Substitutions in an antibody Fv directed at a Nostocales carrier domain

The target was a carrier domain-containing protein from Nostocales.

Target sequence: MPNRQEILEILGEAMEINSADITEETALKNLGDAWDSVAILSVISIIDSYAQKSIPVNAIVESKTIKDLIDLVYKNDNQVISYQ

Starting Fv, numbered sequentially along each chain: VH: EVQLVESGGGLVQPGGSLRLSCAASGFVSYVLEDNWVRQAPGKGLEWVGEIRNPGLNDTTHYAESVKGRFTISRDDSKNSLYLQMNSLKTEDTAVYYCARPYLERPDPDSPVQVHMPWGQGTTVTVSS VL: DIVMTQTPLSLSVTPGQPASISCKSSQSVTNKFGLTLFNWVLQKPGQSPQRLIYEASKRDSGVPDRFSGSGSGTDFTLKISRVEAEDVGVYYCMQYYKRWTFGQGTKLEIK

This is the structural model for those sequences.
């Protein structure tokens, strides 16, 4: 299981952006054309690969920040902490 | 199932305008981007443009051959997609199709699937 | 634009015989994670196009197992193990890695 920084780097690769240019606070809306349909498909595959259970498509596509996407990977492992 | 029905085709003179509609029936978890594709008589398929899901700010992209003349829009309240065609040329003569890729997870434990329904097409003829 | 080149552009096949169609893209249509954004589309006479194969090798719902797709990166193949009369039409490869582009089409006929 990768840690949160490693997942951030994998997500950066999926969106074809340098992970040094993003943080967990980065809004997906501010990524412009990098947050497109192809990126969404790649991110869904990443989340499905690492998450303990399948995540609803709506939760993924309604995410606002990189943190929101990373939180979905750990939802079963960090459920109480992630949503306080 | 999602069904798509195009309408609004017809005969128009060069320089004229025409507005095509694509009505969708049925709703799904997430529409990726709506696409227009055209096929000139006896020719192959040519992508015309796309409008992205509202979560991506309804961003549009166009083939170079139509950029500046065609505009794609969507009305979510009517579940409809539009193609406004201005400054029409004889080379715009074609059957116009809409296609709506969408995401679905058939059950909670299944991989996400991408579906890609097409409409039946509507014919545009640009002729003097 | 990513150019998709199909060969052959026309096939005439005796029923029950195999058919094979090749498609080459001008650049890779496989992303960094191995997801191949490539489809085969069939347009039967008088009908709209319909997806046949997605992600290069996966059959769409209702597609007979005599259809198989293969390939990755830039080289793709569609095979029909035994052609039937209902298989006539025009087969297009397409990519959606970067805006959609289509091959020229391959017309399949029964002789």
């Amino acid at each position: 299981m990768p840690n949160r920084q490693e997942i951030l780097e994998i997500l950066g690769e999926a969106m074809e952006i340098n992970s040094a240019d993003i943080t967990e606070e980065t809004a997906l809306k501010n990524l412009g054309d990098a947050w497109d349909s192809v990126a969404i498909l790649s991110v869904i595959s990443i989340i499905d690969s690492y998450a303990q259970k399948s995540i609803p498509v709506n939760a993924i596509v309604e995410s606002k920040t990189i943190k929101d996407l990373i939180d979905l990977v750990y939802k079963n492992d960090n459920q109480v902490i992630s949503y306080q | 199932e999602v069904q798509l029905v195009e309408s609004g085709g017809g005969l128009v003179q060069p320089g004229g305008s025409l507005r095509l509609s694509c009505a969708a029936s049925g709703f799904v978890s997430y529409v990726l981007e709506d696409n227009w594709v055209r096929q000139a008589p006896g020719k192959g398929l040519e992508w015309v443009g796309e409008i992205r899901n509202p979560g991506l700010n309804d961003t549009t992209h166009y083939a170079e051959s139509v950029k500046g003349r065609f505009t794609i829009s969507r009305d979510d309240s009517k579940n409809s997609l539009y193609l406004q065609m201005n400054s029409l040329k004889t080379e715009d003569t074609a059957v116009y199709y809409c296609a709506r890729p969408y995401l679905e997870r058939p059950d909670p434990d299944s991989p996400v699937q991408v579906h890609m329904p097409w409409g039946q097409g509507t014919t545009v003829t640009v002729s003097s | 634009d990513i150019v998709m080149t199909q060969t052959p552009l026309s096939l005439s096949v005796t029923p029950g015989q195999p058919a094979s169609i090749s498609c080459k893209s001008s650049q890779s249509v496989t992303n960094k994670f191995g997801l191949t954004l490539f489809n085969w589309v069939l347009q039967k006479p008088g009908q709209s196009p319909q997806r046949l194969i997605y992600e290069a090798s996966k059959r769409d719902s209702g597609v007979p197992d005599r259809f198989s797709g293969s390939g990755s990166g830039t080289d793709f193949t569609l095979k029909i193990s035994r052609v039937e009369a209902e298989d006539v039409g025009v087969y297009y490869c397409m990519q959606y890695y970067k805006r959609w582009t289509f091959g020229q089409g391959t017309k399949l006929e029964i002789k």

All structures and binding outcomes described here were computed predictions, and none was tested by experiment.

In simulations of the complex, the heavy-chain Asp109→Tyr variant of trial 1 was predicted to bind about as favorably as its parent, the starting design. Both side chains at this CDR-H3 position only grazed target Ser54, so the aromatic ring apparently found no surface to bury. The parent was kept.

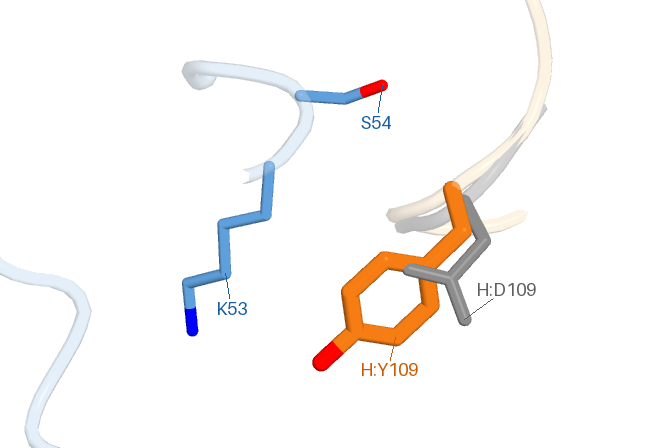
Heavy-chain Asp109→Tyr near target Lys53 and Ser54, with the old side chain in gray, the new one in orange and target residues in blue. The close-ups each come from a single predicted structure, whose polar contacts are dashed; the text follows the consensus of the predictions, so the two can differ.

In trial 2, the predicted verdict on light-chain Leu37→Phe was improved binding. The CDR-L1 leucine had rested against target Val38, whereas phenylalanine also reached Leu41, a turn further along the same helix. The larger ring probably covered this hydrophobic patch more fully. Light-chain Lys98 also gained a salt bridge to target Glu16, and the variant became the parent.

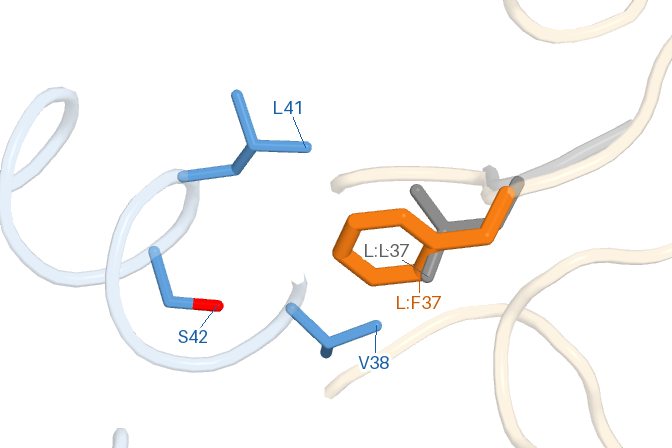
Light-chain Leu37→Phe with target Val38, Leu41 and Ser42.

Heavy-chain Leu56→Ala, assessed against the target in trial 3, gave essentially no change in predicted affinity. The CDR-H2 leucine had lain against target Trp35, Asp36 and Ile40, while alanine kept only a glancing contact with Trp35. The leucine's packing therefore seemed to offer little net benefit. The parent was retained.

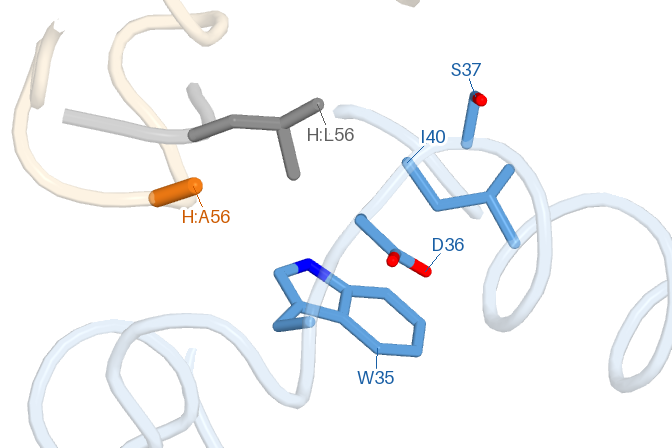
Heavy-chain Leu56→Ala with target Trp35, Asp36, Ser37 and Ile40.

Trial 4 considered heavy-chain Arg52→Gln + Leu56→Ala + Leu103→Ile + light-chain Leu35→Met, which improved modelled binding. In light-chain CDR-L1, the flexible methionine extended the leucine's contact with target Ser42 to Leu41 and Ser45. In heavy-chain CDR-H2, Gln52 gave up a salt bridge to target Asp33, but Asn53 and Gly55 gained hydrogen bonds to the target backbone at Trp35 and Lys29. Heavy-chain Ala56 met target Trp35, and Ile103 preserved the contact with target Val57. Smaller side chains may have let CDR-H2 settle against the target, although no substitution could be credited alone. All four passed into the new parent.

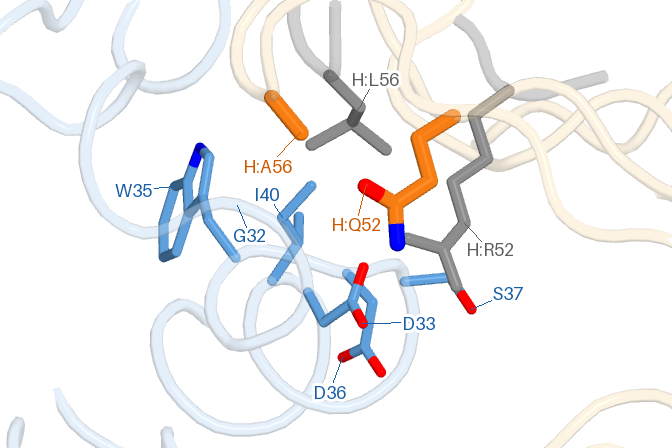
Heavy-chain Arg52→Gln + Leu56→Ala with target Gly32, Asp33, Trp35 and Asp36.

Relative to the parent, light-chain Tyr96→Met in trial 5 made the predicted interaction neither stronger nor weaker. The CDR-L3 tyrosine had only brushed target Val38 and Leu41, and methionine stayed marginal, near Val38. Heavy-chain Leu32 gained contact with target Leu41 as heavy-chain Gly55 lost its backbone hydrogen bond. The substitution was not kept.

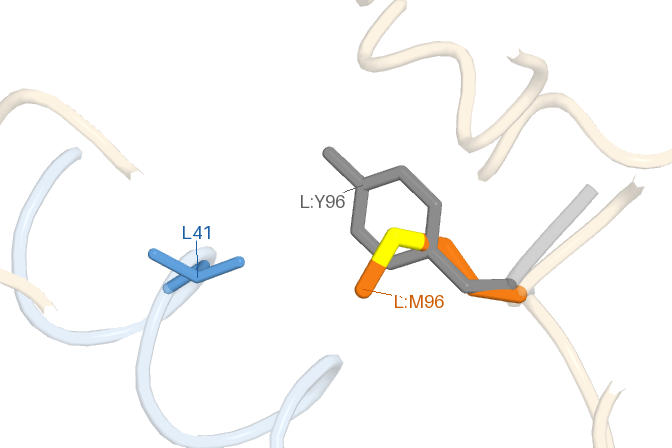
Light-chain Tyr96→Met with target Leu41.

In the simulations for trial 6, the heavy-chain Glu104→Phe + light-chain Met35→Tyr variant was predicted to bind less favorably than the parent and was dropped. Heavy-chain position 104 remained at the fringe of target Val57. Light-chain Tyr35 held target Leu41 but lost Ser42 and Ser45, suggesting that a rigid ring followed the helix less well than methionine. Light-chain Phe33 also lost target Glu13, and the salt bridge to target Glu16 disappeared.

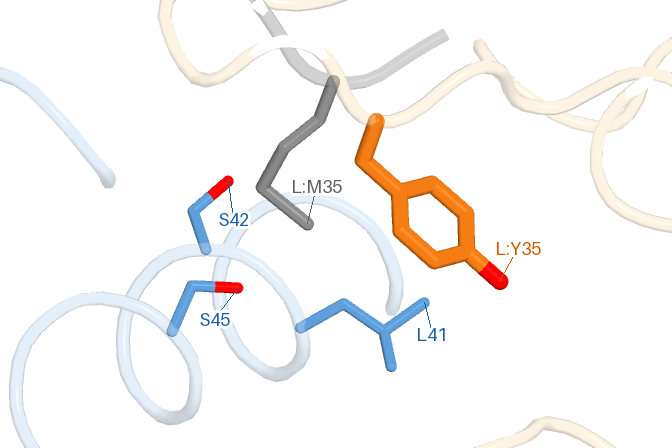
Light-chain Met35→Tyr with target Leu41, Ser42 and Ser45.

Heavy-chain Glu33→Arg + light-chain Met35→His + Phe37→Val + Lys98→Tyr, assessed in trial 7, gave a large loss in predicted affinity. In CDR-H1, arginine replaced a like-charge approach to target Asp36 with a salt bridge, ordinarily a favorable exchange. On the light chain, however, His35 only skimmed target Leu41, Val37 reached only target Val38, and Tyr98 gave up the salt bridge to target Glu16. These losses plausibly outweighed any electrostatic gain, and the parent stood.

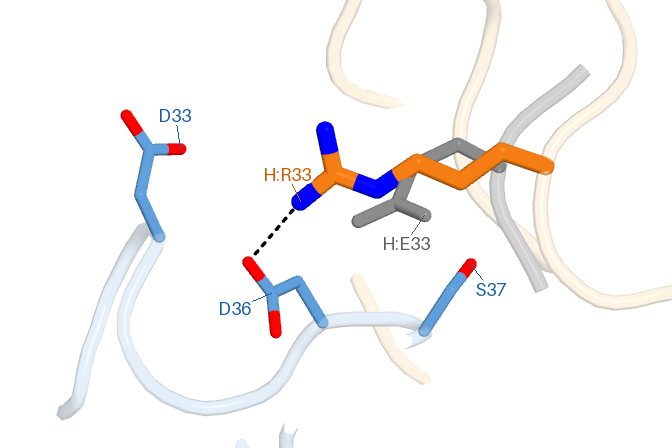
Heavy-chain Glu33→Arg with target Asp33, Asp36 and Ser37.

Trial 8 examined heavy-chain Pro54→Asp + Pro108→Ser + light-chain Met35→Thr + Phe37→Val, which worsened modelled binding. Both heavy-chain positions stayed peripheral, although the CDR-H2 hydrogen bonds to target Trp35 and Lys29 were lost. Light-chain Thr35 hydrogen-bonded to target Ser42, but neither it nor Val37 covered target Leu41. New salt bridges from light-chain Lys32 and Lys98 to target Glu13 and Asp36 apparently did not compensate, and the set was discarded.

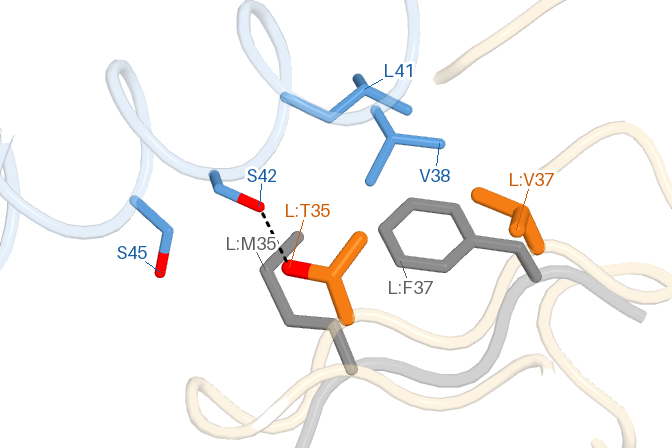
Light-chain Met35→Thr + Phe37→Val with target Val38, Leu41, Ser42 and Ser45.

Compared with the parent, heavy-chain Asn53→His + Asn57→Gly + Pro111→Gly + light-chain Met35→Leu in trial 9 left the predicted interaction about as strong. Heavy-chain His53 kept the hydrogen bond to the target Trp35 backbone and added packing against Trp35, Asp36 and Ile40, while the glycines replaced residues with little or no contact. Light-chain Leu35 retained only target Ser42. Gains and losses may have cancelled, and the parent was unchanged.

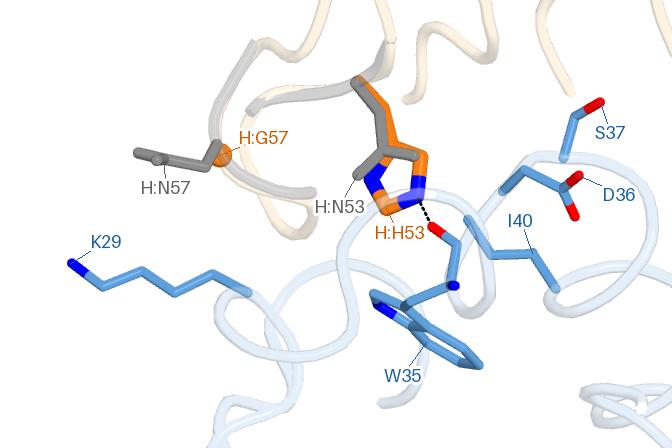
Heavy-chain Asn53→His + Asn57→Gly with target Lys29, Trp35, Asp36 and Ile40.

When simulated in trial 10, the heavy-chain Arg105→Lys + light-chain Asn31→Tyr + Phe33→Leu + Tyr96→Asn variant showed far less favorable computed binding than the parent. Lysine contacted target Ser54 and Val57 but reproduced neither the salt bridge to Asp48 nor the hydrogen bond to the Ile55 backbone, a pairing probably better suited to arginine's broad guanidinium group. Light-chain Leu33 kept target Ile46 but lost Ile10, Glu13 and Ala14. Light-chain Tyr31 traded a hydrogen bond to target Ser42 for bonds to the Glu13 and Ala14 backbone, and light-chain Asn96 remained marginal. The loss could not be assigned to one substitution, and none was kept.

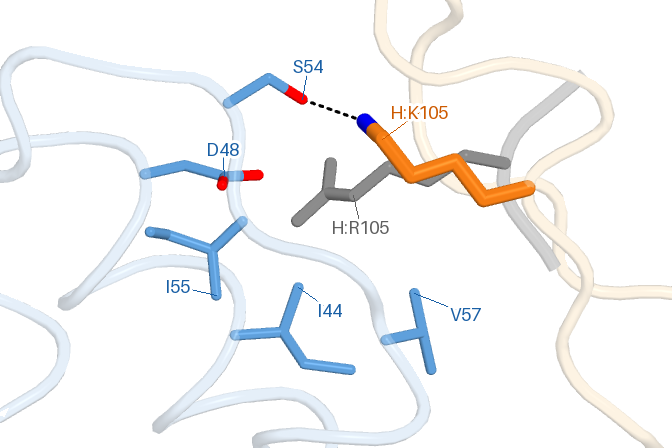
Heavy-chain Arg105→Lys with target Asp48, Ser54, Ile55 and Val57.

In trial 11, the computed verdict on heavy-chain Val31→Phe + Leu32→His + Gln52→Glu + light-chain Met35→Ala was greatly reduced binding. Heavy-chain Phe31 added contact with target Ser37 and Ile40, but heavy-chain His32 and light-chain Ala35 both disengaged. Heavy-chain Glu52 placed a carboxylate beside target Asp36, and the CDR-H2 bonds to target Trp35 and Lys29 were lost. Light-chain Phe37 also parted from target Leu41. Charge repulsion and lost hydrophobic cover were both plausible causes, and the parent was kept.

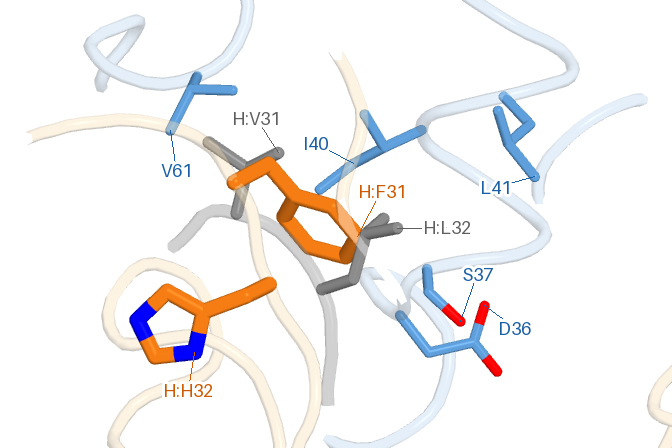
Heavy-chain Val31→Phe + Leu32→His with target Ser37, Ile40, Leu41 and Val61.

Heavy-chain Asp109→Glu + light-chain Phe33→Trp + Phe37→His + Tyr97→Trp, evaluated in trial 12, showed a large drop in predicted affinity and was set aside. Heavy-chain Glu109 made no lasting contact. Each new light-chain ring did less than its predecessor: Trp33 lost target Ile10 and Ile46, His37 lost target Leu41, and Trp97 lost the hydrogen bond to target Glu16. Aromatic character alone thus seemed insufficient without a matching shape and polarity.

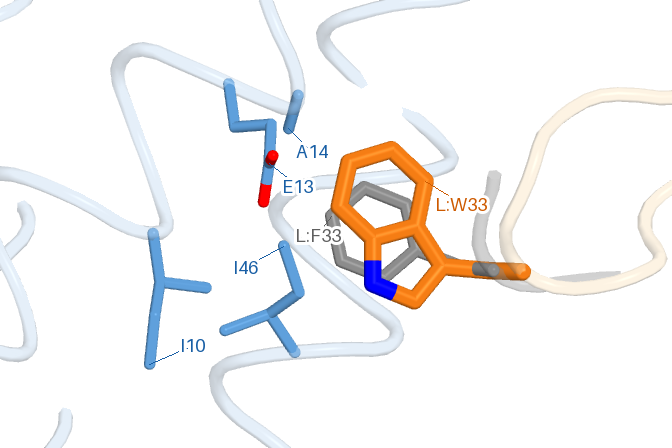
Light-chain Phe33→Trp with target Ile10, Glu13, Ala14 and Ile46.

Trial 13 considered heavy-chain Val31→Trp + light-chain Phe33→Arg, which left modelled binding about the same. Tryptophan gave up the valine's contact with target Val61, while nearby heavy-chain Tyr30 and Leu32 picked up target Ile40 and Leu41. Arginine still lay against target Ile10 and Ile46, presumably through its aliphatic stem, suggesting that this site did not strictly require a ring. Neither substitution was carried forward.

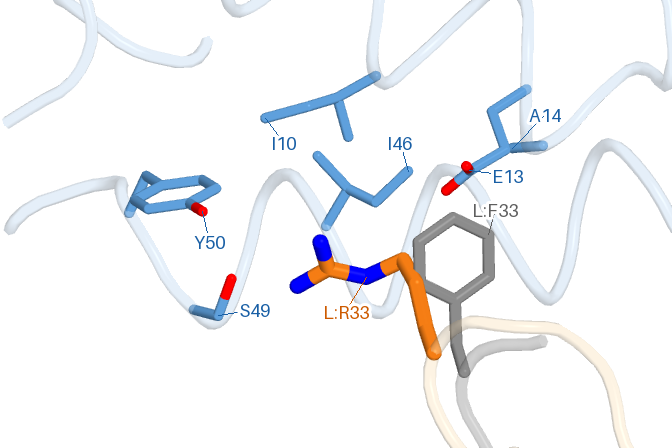
Light-chain Phe33→Arg with target Ile10, Glu13, Ala14 and Ile46.

Relative to the parent, heavy-chain Arg105→Tyr + light-chain Asn31→Leu + Tyr96→Ser + Tyr97→Leu in trial 14 made the predicted interaction weaker. Heavy-chain Tyr105 leaned on target Val57 in place of the polar links to Asp48 and Ile55. Light-chain Leu31 and Leu97 could not supply the side-chain hydrogen bonds to target Ser42 and Glu16, and light-chain Ser96 stayed peripheral. The combined removal of polar partners probably accounted for the decline, and the variant was dropped.

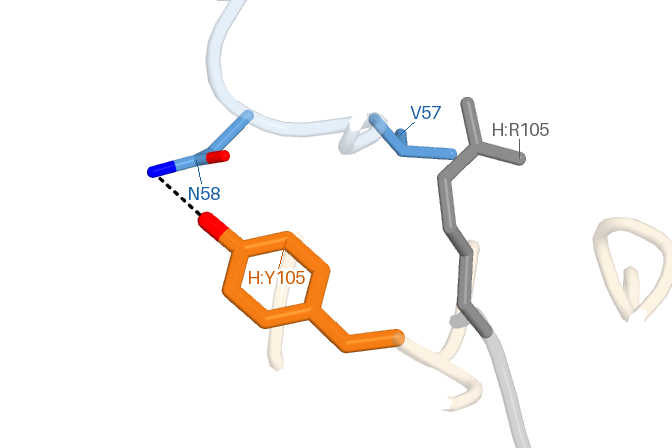
Heavy-chain Arg105→Tyr with target Val57 and Asn58, the old binder superimposed on the new pose.

In simulations for trial 15, the heavy-chain Ser29→Glu + Pro101→Leu variant was predicted to bind more favorably than the parent. In CDR-H1, serine had only grazed target Val61, whereas the longer glutamate rested on Val57. Leu101 in CDR-H3 made just a faint contact with target Ser37. Elsewhere, heavy-chain Leu32 gained target Leu41 and heavy-chain Gln52 hydrogen-bonded to target Ser37, while heavy-chain Asn53, Gly55 and His61 lost hydrogen bonds. The modest direct contacts did not clearly explain the gain, which may have come from repositioned loops. Both substitutions entered the new parent.

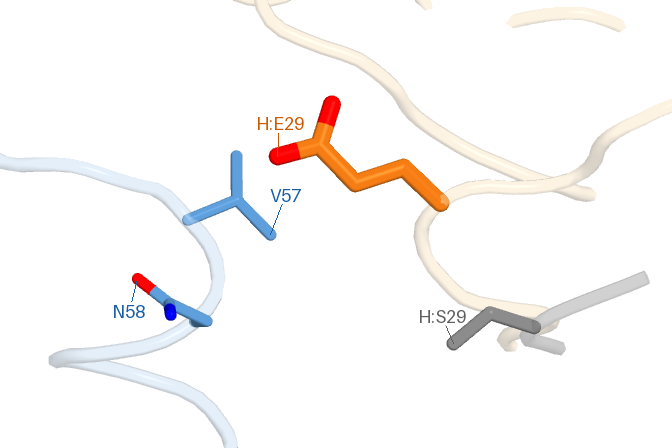
Heavy-chain Ser29→Glu with target Val57 and Asn58, the old binder superimposed on the new pose.

In trial 16, the predicted verdict on heavy-chain Asn57→Ile was essentially unchanged binding. The CDR-H2 asparagine had hydrogen-bonded to the target backbone at Lys29 and Gly32, and isoleucine instead lay against Lys29. Heavy-chain Ala56 lost contacts, perhaps offset by new hydrogen bonds from heavy-chain Leu32 and His61 to target Ser37 and Asp33. The parent was retained.

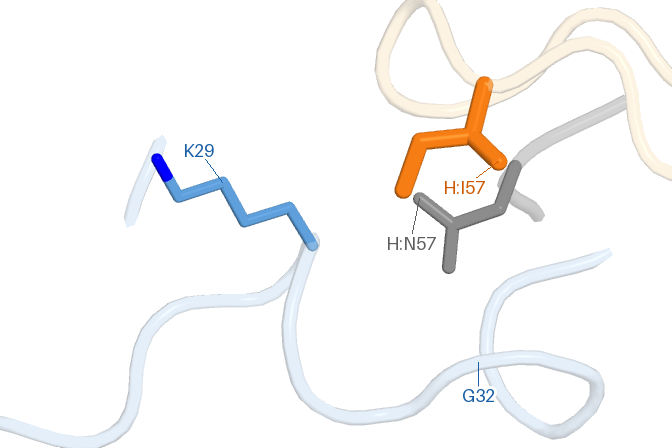
Heavy-chain Asn57→Ile with target Lys29 and Gly32.

Heavy-chain Asn53→Tyr + Ile103→Val + Pro108→Glu + light-chain Met35→Leu, assessed in trial 17, gave no appreciable change in predicted affinity. On the heavy chain, Tyr53 made no stable contact, Val103 drew back from target Val57, and Glu108 lacked the backbone hydrogen bond to target Ser54. Light-chain Leu35 kept target Ser42 and Ser45 but not Leu41. New packing of heavy-chain Pro54 against target Trp35, Asp36 and Ile40 may have balanced these losses. The set was not adopted.

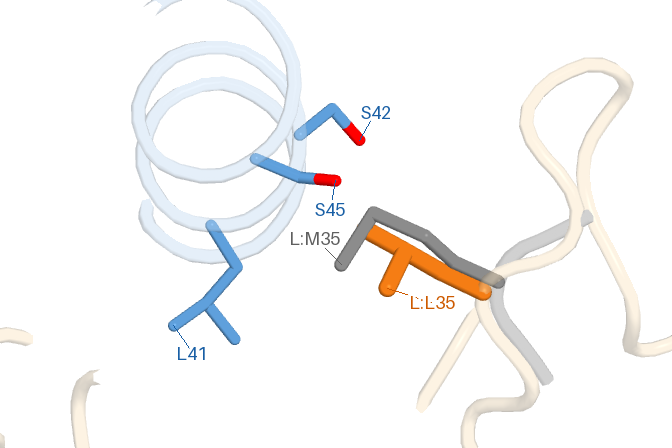
Light-chain Met35→Leu with target Leu41, Ser42 and Ser45.

The best design overall was that of trial 15, which had a confidently modelled interface and was predicted to bind far better than the start. It carried heavy-chain Ser29→Glu + Arg52→Gln + Leu56→Ala + Pro101→Leu + Leu103→Ile + light-chain Leu35→Met + Leu37→Phe.

Final Fv: VH: EVQLVESGGGLVQPGGSLRLSCAASGFVEYVLEDNWVRQAPGKGLEWVGEIQNPGANDTTHYAESVKGRFTISRDDSKNSLYLQMNSLKTEDTAVYYCARLYIERPDPDSPVQVHMPWGQGTTVTVSS VL: DIVMTQTPLSLSVTPGQPASISCKSSQSVTNKFGMTFFNWVLQKPGQSPQRLIYEASKRDSGVPDRFSGSGSGTDFTLKISRVEAEDVGVYYCMQYYKRWTFGQGTKLEIK

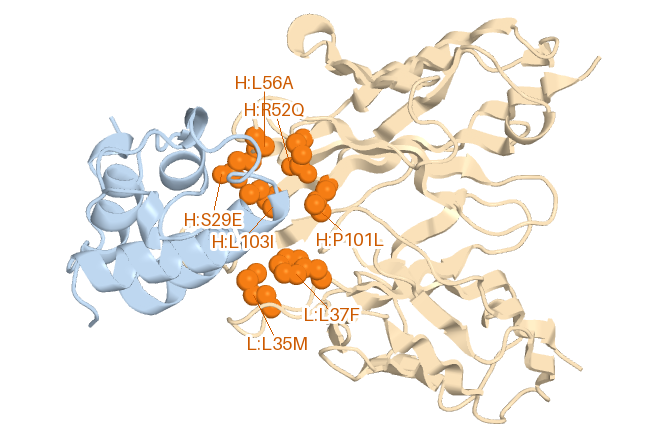
The final complex, with the target in pale blue, the binder in pale orange and side chains that differ from the start as orange spheres.

Taken together, the predictions favored hydrophobic cover of the target helix around Val38 and Leu41. Phenylalanine at light-chain 37 had the clearest support, as the only substitution to improve predicted binding on its own. Light-chain 35 suited methionine or leucine, whereas tyrosine, histidine, threonine and alanine appeared only in poorer combinations, as did valine and histidine at light-chain 37. At light-chain 33, the acceptable side chains, phenylalanine and arginine, spanned target Ile10 and Ile46. Aliphatic heavy-chain Leu32, Ile103 and Val112 extended the cover over target Ile40, Val57 and Ile44.

Around this core, the predictions favored keeping specific polar partners: heavy-chain Arg105 for target Asp48 and the Ile55 backbone, light-chain Asn31 for target Ser42, light-chain Tyr97 and Lys98 for target Glu16, and a neutral heavy-chain Gln52 for target Ser37. These preferences were less certain because they came from combined substitutions. Single changes at heavy-chain 56, 57 and 109 and light-chain 96 made little difference. The models argued against placing an acid at heavy-chain 52 beside target Asp36, removing several polar partners at once, or trading the cover of target Leu41 for additional salt bridges.